Researcher: The target is a TIGR02281 family clan AA aspartic protease from Bacteroidota, possibly just one domain of it. The site combines a helical patch, exposed strands and nearby loops.

The target sequence is: MQERWEASRTESVQVQRAGGSNILKMREERGTYYVPITINGIPMEFIFDTGASIISISAAEAIFLMRQGKLLESDILGTSYFSDATGTISEGTRINLREVQIGNKKLTNVEASVVHNMEAPLLLGQSALNRFGKVTIDYRNNQLTLE

The starting minibinder, with 73 residues, is: RFKFRPLSRREARRAARRAARRLWRYFREYVRRLRRRARRRGGGGSEEDFLAAYRFFFLLFKHTVRELRRLMQ

Structure prediction before any mutation:
């Protein structure tokens, strides 16, 4: 694991310098599209959700990041409030993600919300997507292009 | 689907009170899941998982109480 991690990081840096368009392969499962996202150096898989206003993760992922030293106490910013599809107001935790890598692009200091439910989905929302000028979805080829 | 919107001061106060009460439930549920996972793996290696969970939920309690105090002033 650690050996593959280090080799992957080195190879990824060189590829980033050569890359043009930022094209990602999405994984489809029962109508849901998943995008590979690296959070503070940890690879994860997020649901592509244009209806979400911000990146959200579950409590399980937040705790894992803390255990790995990748989410610090200073990255916990306070309480957030959101509504679900029924209009019910729920609470979560605002956090700072120091590095979010999507394909060949690295974003720094991206605010996210932790949904306290252990089973909450990982959502890639507008707060990350609006860092790009053009977002193109090709559902036939399961591709996401971020420019 | 989750949407973030501004809350009135009164709405935020109510939400913070609910959050404080619910965080205990979430913590207990998380610990129960950790115990089930540890039993399946023969009971080893769960102390770090518990401490990380405790630390996370303690910070959440601290921030929720701080926010409630701010809103009550």
């Amino acid at each position: 694991m650690q050996e593959r991690w280090e080799a992957s990081r080195t190879e990824s840096v060189q590829v980033q310098r050569a890359g043009g368009s930022n094209i990602l392969k999405m994984r489809e499962e029962r109508g849901t599209y998943y995008v590979p996202i690296t959070i503070n150096g940890i690879p994860m898989e997020f649901i592509f959700d244009t209806g979400a206003s911000i990146i959200s993760i579950s409590a399980a992922e937040a705790i894992f990041l803390m255990r790995q030293g990748k989410l610090l106490e200073s990255d916990i910013l306070g309480t957030s409030y959101f509504s679900d599809a029924t209009g019910t107001i729920s609470e979560g935790t605002r956090i700072n993600l120091r590095e979010v890598q999507i394909g060949n692009k690295k974003l720094t200091n991206v605010e996210a919300s932790v949904v306290h439910n252990m089973e909450a989905p990982l959502l890639l929302g507008q707060s990350a997507l609006n860092r790009f000028g053009k977002v193109t979805i090709d559902y036939r080829n399961n591709q996401l292009t971020l420019e | 689907r989750f949407k973030f919107r501004p809350l009135s001061r009164r709405e935020a106060r109510r939400a913070a009170r609910r959050a404080a009460r619910r965080l205990w439930r979430y913590f207990r549920e998380y610990v129960r899941r950790l115990r089930r996972r540890a039993r399946r793996r023969g009971g080893g290696g769960s102390e770090e998982d518990f401490l990380a969970a405790y630390r996370f939920f303690f910070l959440l309690f601290k921030h929720t109480v701080r926010e409630l105090r701010r809103l009550m002033q």

How do they meet?

Modeller: All structures and binding effects here are computed, not measured. The binder's N-terminal loop runs beside the target's strand around Phe82. Its first helix passes target Glu91, His116 and Met118, while its second covers target Ile63 and Met66. Each step alters the baseline, the best binder so far.

Researcher: What does Phe56→Tyr do in the second helix?

Modeller: It ranks higher and becomes the baseline. The ring stays against target Ala62, Ile63 and Met66 but leaves Ala59, while binder Phe2 picks up target Val115. No hydrogen bond appears for the added hydroxyl, so the contacts don't clearly explain the gain.

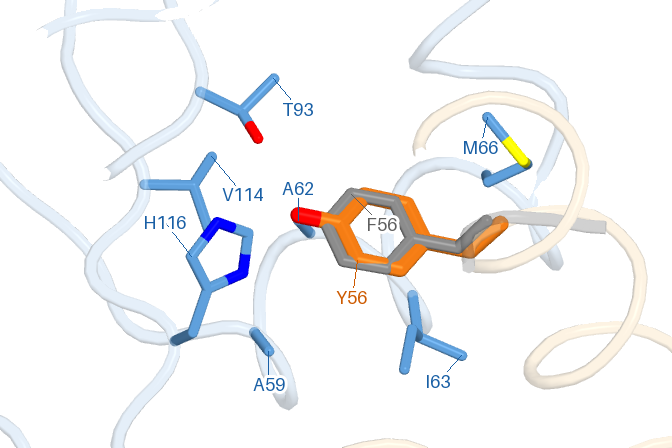
Phe56→Tyr near target Ala59, Ala62, Ile63 and Met66, with the old side chain gray, the new one orange and target residues blue. These views use one predicted model apiece and draw its polar contacts as dashes; the description keeps to bonds found in a majority of the models.

Researcher: And Arg33→Tyr/Gly45→Ile?

Modeller: The prediction is essentially unchanged, so the baseline stays. In the first helix, Tyr33 still touches target Met118 but cannot keep arginine's salt bridge to Glu119, which suggests that bridge is dispensable. Ile45, in the connecting loop, finds no lasting partner.

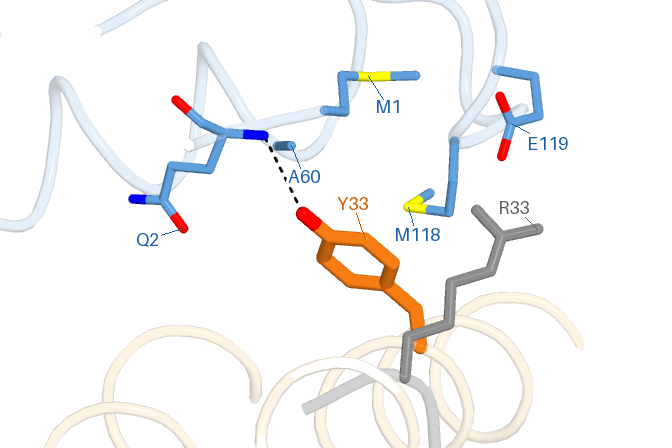
Arg33→Tyr beside target Ala60, Met118 and Glu119.

Researcher: What about Ala15→Ser/Arg18→Pro/Glu48→Gln/Tyr56→Val?

Modeller: That is a large predicted loss, with no reliable placement of the binder. The original residues touched target Tyr81, hydrogen-bonded to Ile89's backbone, paired with Arg67 and covered the helical patch, respectively. Proline may disrupt the first helix and valine may underfill the patch, but neither is isolated.

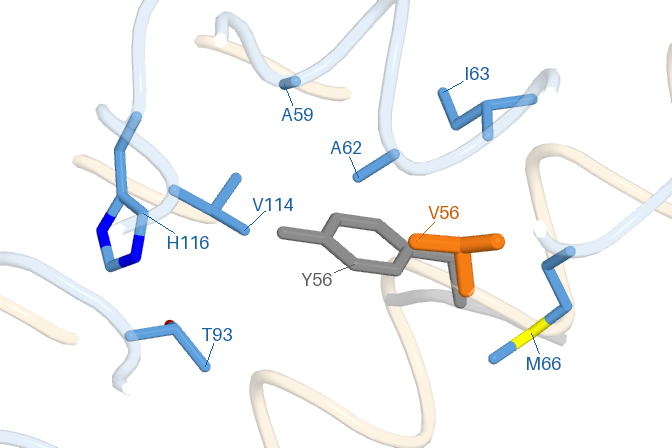
Tyr56→Val facing target Ala62, Ile63 and Met66.

Researcher: How does Arg5→Met fare in the N-terminal loop?

Modeller: It ranks about level and is not kept. Arginine only grazed the target's strand; methionine lies against Phe82 and Ser83 and makes a backbone hydrogen bond with Tyr81. Binder Phe4 and Leu7 lose contacts, perhaps offsetting this.

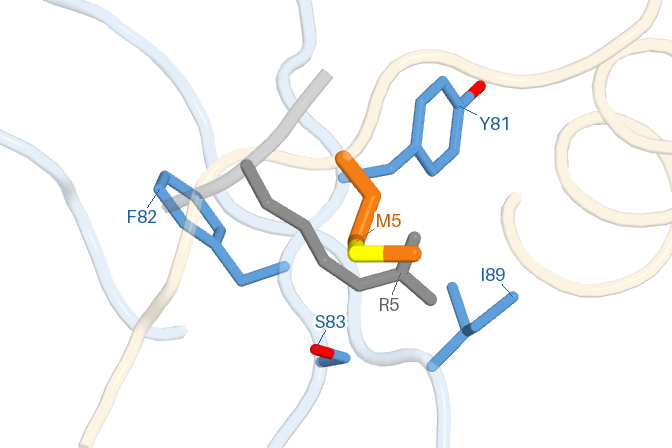
Arg5→Met beside target Tyr81, Phe82, Ser83 and Ile89.

Researcher: And Arg55→Ile/Leu59→Arg in the second helix?

Modeller: The pair comes out far behind in the prediction, and the binding arrangement becomes uncertain. Both original residues touched target Met66, and Leu59 also reached Glu73 and Ile76. A charge may fit poorly on this largely nonpolar surface, though Ile55 could share the blame.

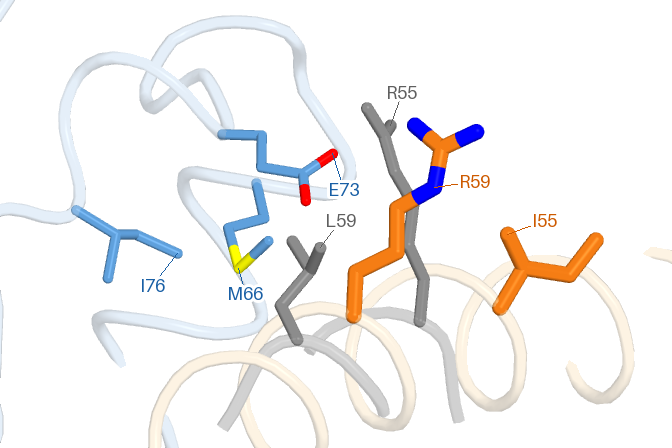
Arg55→Ile/Leu59→Arg near target Met66, Glu73 and Ile76.

Researcher: What happens with Arg1→Lys/Phe2→Ile/Tyr56→Val/Thr64→Asn?

Modeller: It ranks far lower, again without a dependable model of the complex. Binder Arg1 and Thr64 were marginal to the interface, whereas Phe2 rested against target Phe82 and Val115, and Tyr56 covered the helical patch. Val56 recurs here, which makes it a suspect, though an unproven one.

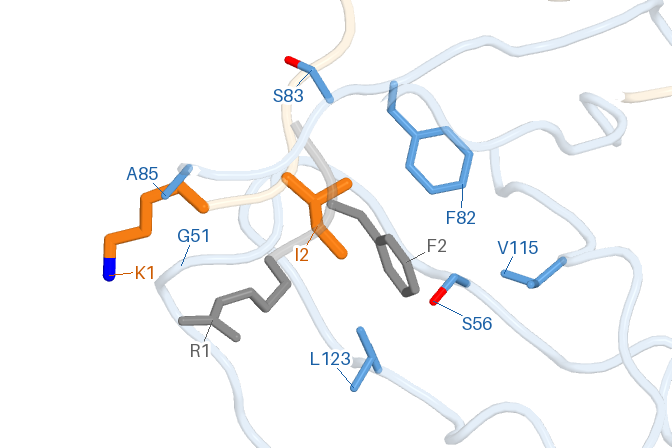
Arg1→Lys/Phe2→Ile near target Gly51, Phe82, Ser83 and Val115.

Researcher: What about Arg33→His/Tyr56→Phe?

Modeller: This is predicted to boost binding, and both substitutions enter the baseline. His33 lies against target Met118 and Glu119 without the salt bridge. The restored Phe56 keeps the helical contacts and adds target Val114. Only His33 now differs from the starting design, so it appears to be useful itself.

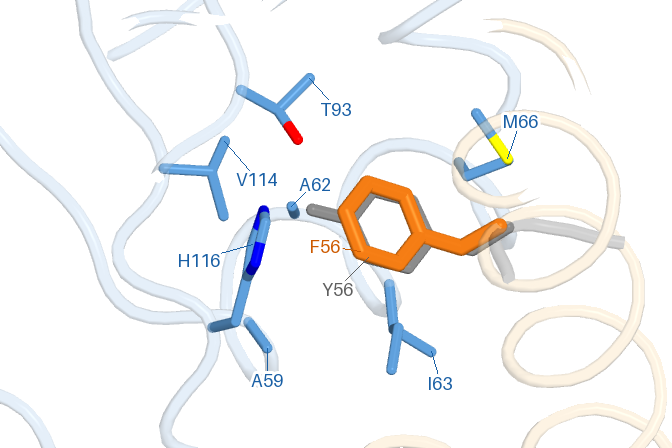
Tyr56→Phe among target Ala62, Ile63, Met66 and Val114.

Researcher: And Tyr26→Thr in the first helix?

Modeller: Alone, it brings a large predicted loss. Tyrosine leaned against target His116 and hydrogen-bonded to Glu91; threonine hardly reaches His116 and loses the bond. A short, branched side chain probably cannot span this gap, and it also suits a helix less well.

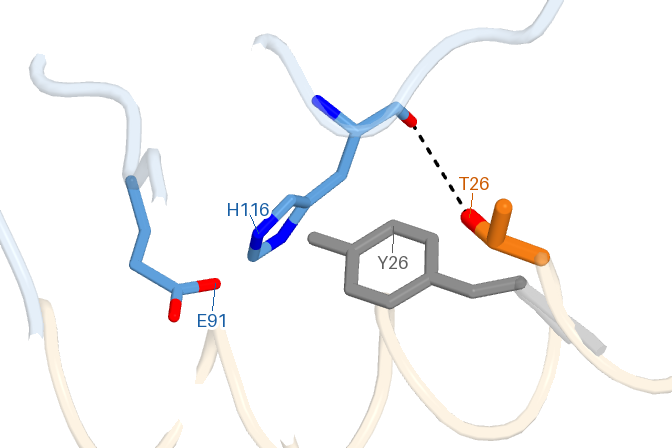
Tyr26→Thr near target Glu91 and His116.

Researcher: How does Arg22→His/Glu29→Gln/Glu67→Asn do?

Modeller: It ranks lower. His22 gives up the salt bridge to target Glu91, and Gln29 loses a faint touch on Met118. Asn67, in the second helix, keeps the hydrogen bond to target Tyr81 but leaves Thr79. The shorter side chains may matter, but their effects cannot be separated.

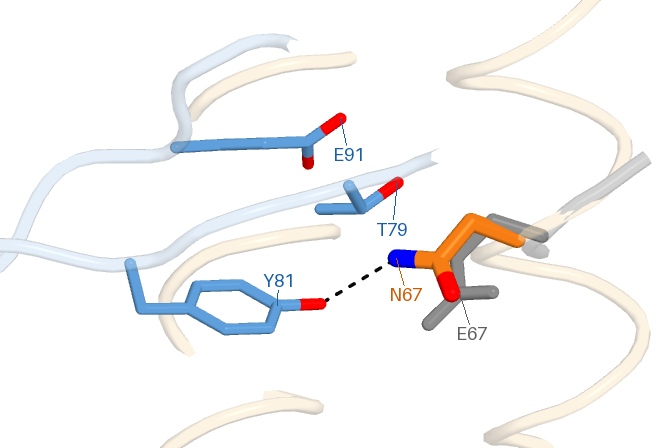
Glu67→Asn near target Thr79, Tyr81 and Glu91.

Researcher: What does Ala19→Asn do in the first helix?

Modeller: The ranking hardly moves, so it is set aside. Asparagine keeps alanine's contact with target Glu91 and adds a hydrogen bond to His116. Binder Tyr26 loses its bond to Glu91, hinting that its ring matters more than that bond.

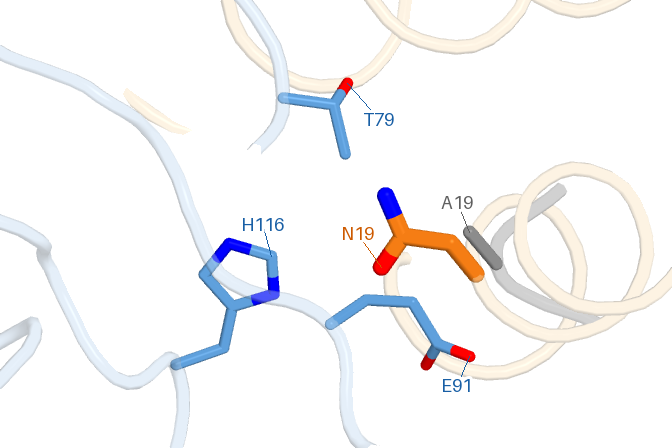
Ala19→Asn beside target Thr79, Glu91 and His116.

Researcher: And Phe4→Trp in the N-terminal loop?

Modeller: There is no real predicted change, and phenylalanine stays. The backbone hydrogen bond to target Ser53 survives, and the larger ring adds contact with Ser53, Ile54 and Ser80. There seems to be room for it, but no reward.

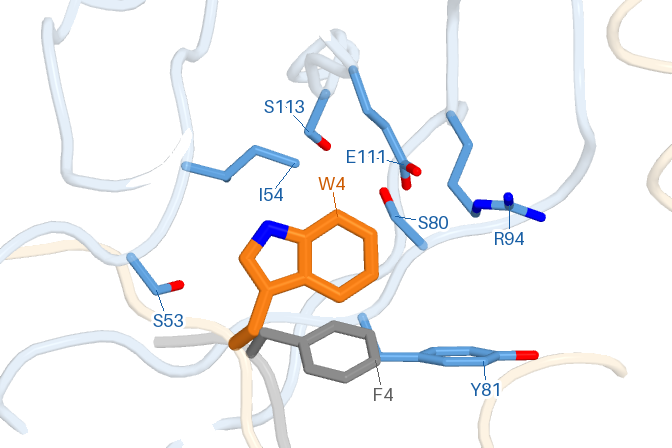
Phe4→Trp near target Ser53, Ile54 and Ser80.

Researcher: What about Lys3→Tyr/Tyr26→Thr?

Modeller: Together they are predicted to diminish binding sharply. Tyr3 preserves the main-chain pairing with target Ser83. Thr26 hydrogen-bonds to the backbone of target His116, but loses the ring contact and the bond to Glu91. Since Thr26 was about as costly alone, it is the likely cause.

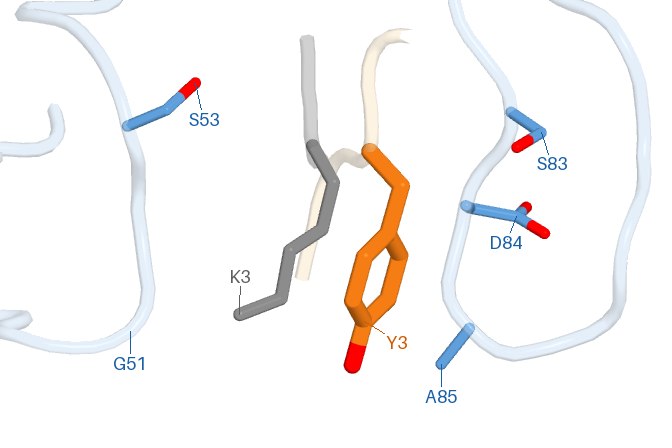
Lys3→Tyr near target Gly51, Ser53 and Ser83.

Researcher: And Lys3→Arg/Arg5→Val/Gly45→Ala?

Modeller: The combination comes out behind in the prediction. Arg3 keeps the backbone bond with target Ser83. Val5 retains target Ile89, adds Phe82 and Ser83, and pairs with Tyr81's backbone, while Ala45 loses glycine's glancing contact with Arg67. Binder Tyr26, Tyr30 and Leu34 each lose an interaction, but no cause stands out.

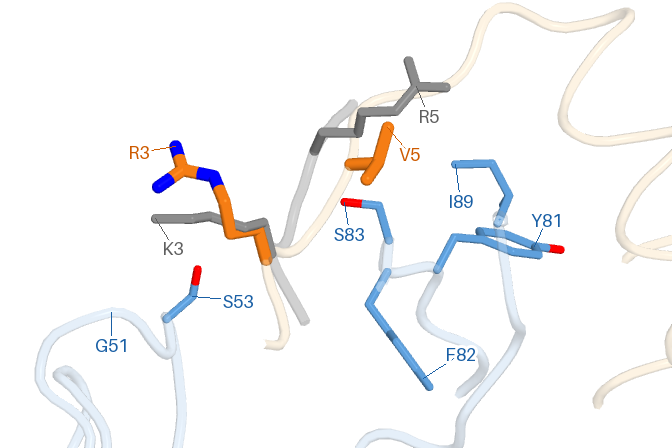
Lys3→Arg/Arg5→Val near target Tyr81, Phe82, Ser83 and Ile89.

Researcher: How does Lys3→Arg fare alone?

Modeller: It ties with the baseline, which stays. Arginine keeps the Ser83 pairing and adds a hydrogen bond to the backbone of target Gly51. The previous loss therefore probably involves Val5 or Ala45.

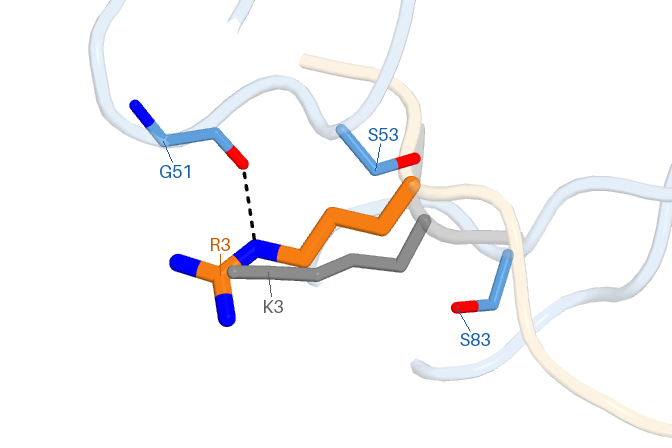
Lys3→Arg beside target Gly51, Ser53 and Ser83.

Researcher: What about Lys3→Tyr/Ala19→Asn/Arg41→Leu/Leu59→Ile?

Modeller: That is a predicted gain, and all four are carried forward. Tyr3 maintains the backbone pairing with target Ser83, Asn19 stays against Glu91, and position 41 remains off the interface. Ile59 keeps target Met66 and Glu73 and adds Ile76, plausibly a better nonpolar fit. Asn19 was neutral alone, and none of the others can be individually credited.

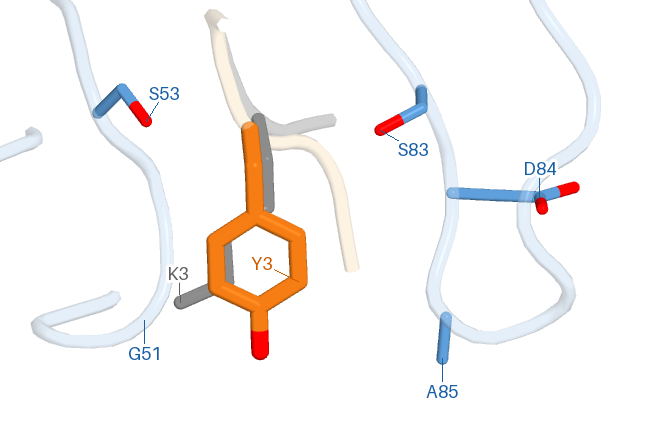
Lys3→Tyr beside target Ser83, Asp84 and Ala85.

Researcher: And Arg1→Asn/Phe2→Arg/Leu60→Val?

Modeller: This set ranks higher and becomes the baseline. Asn1 loses a backbone bond with target Ala85. Arg2 keeps the contact with target Phe82, leaves Asp84, extends the backbone bonding with Ser53 and hydrogen-bonds to Ser56. In the second helix, Val60 retains target Thr93 but not His116, and binder Arg22 loses its salt bridge to Glu91. Arginine's nonpolar stem and polar tip may suit this mixed surface, although the credit belongs to the set.

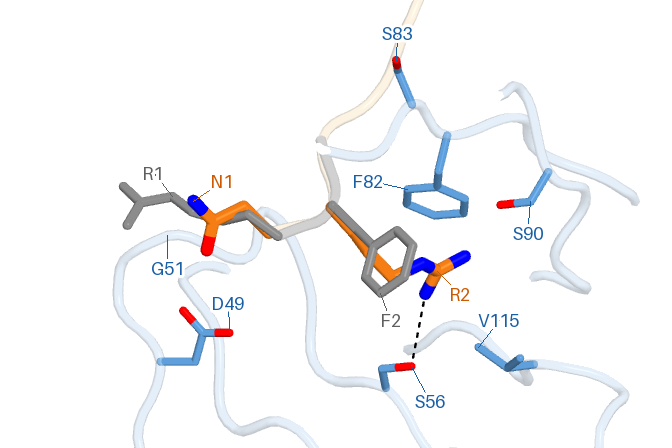
Arg1→Asn/Phe2→Arg near target Asp49, Gly51, Ser56 and Phe82.

Researcher: What does Leu23→Ile do in the first helix?

Modeller: It makes little difference to the prediction, so leucine remains. Isoleucine loses the contact with target His116, which therefore seems nonessential at this position.

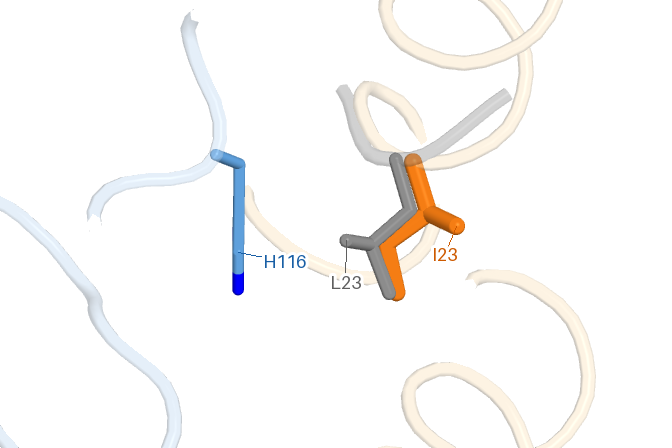
Leu23→Ile near target His116.

Researcher: Which design is best overall?

Modeller: The current baseline, which ranks far higher than the start and has a confidently predicted interface. It carries Arg1→Asn/Phe2→Arg/Lys3→Tyr/Ala19→Asn/Arg33→His/Arg41→Leu/Leu59→Ile/Leu60→Val.

Its sequence is: NRYFRPLSRREARRAARRNARRLWRYFREYVRHLRRRARRLGGGGSEEDFLAAYRFFFIVFKHTVRELRRLMQ

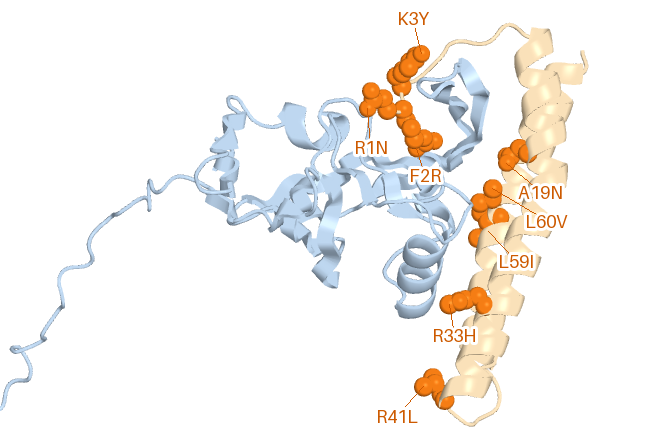
The final complex, with the target pale blue, the binder pale orange and side chains that differ from the start as orange spheres.

Researcher: So what does this target want from a binder?

Modeller: The predictions favor an N-terminal loop whose positions 2 to 5 make backbone hydrogen bonds with target Ser53, Tyr81 and Ser83. Position 3 accepts lysine, arginine or tyrosine, and position 4 accommodates either phenylalanine or tryptophan.

In the first helix, they favor Tyr26 against target His116, the clearest single requirement, and His33 beside Met118. Binder Tyr30 also covers target Ile63 and Met118, while Arg18 and Asn19 meet Glu91.

In the second helix, they favor an aromatic ring at 56 and a nonpolar side chain at 59, over target Ile63, Met66 and Ile76. Binder Asp49 and Lys62 flank these with salt bridges to target Arg67 and Glu73, though neither was varied.

The predictions argue against threonine at 26 and, less certainly because they came with other substitutions, valine at 56, arginine at 59 and proline at 18. Extra contacts alone often bring no predicted gain.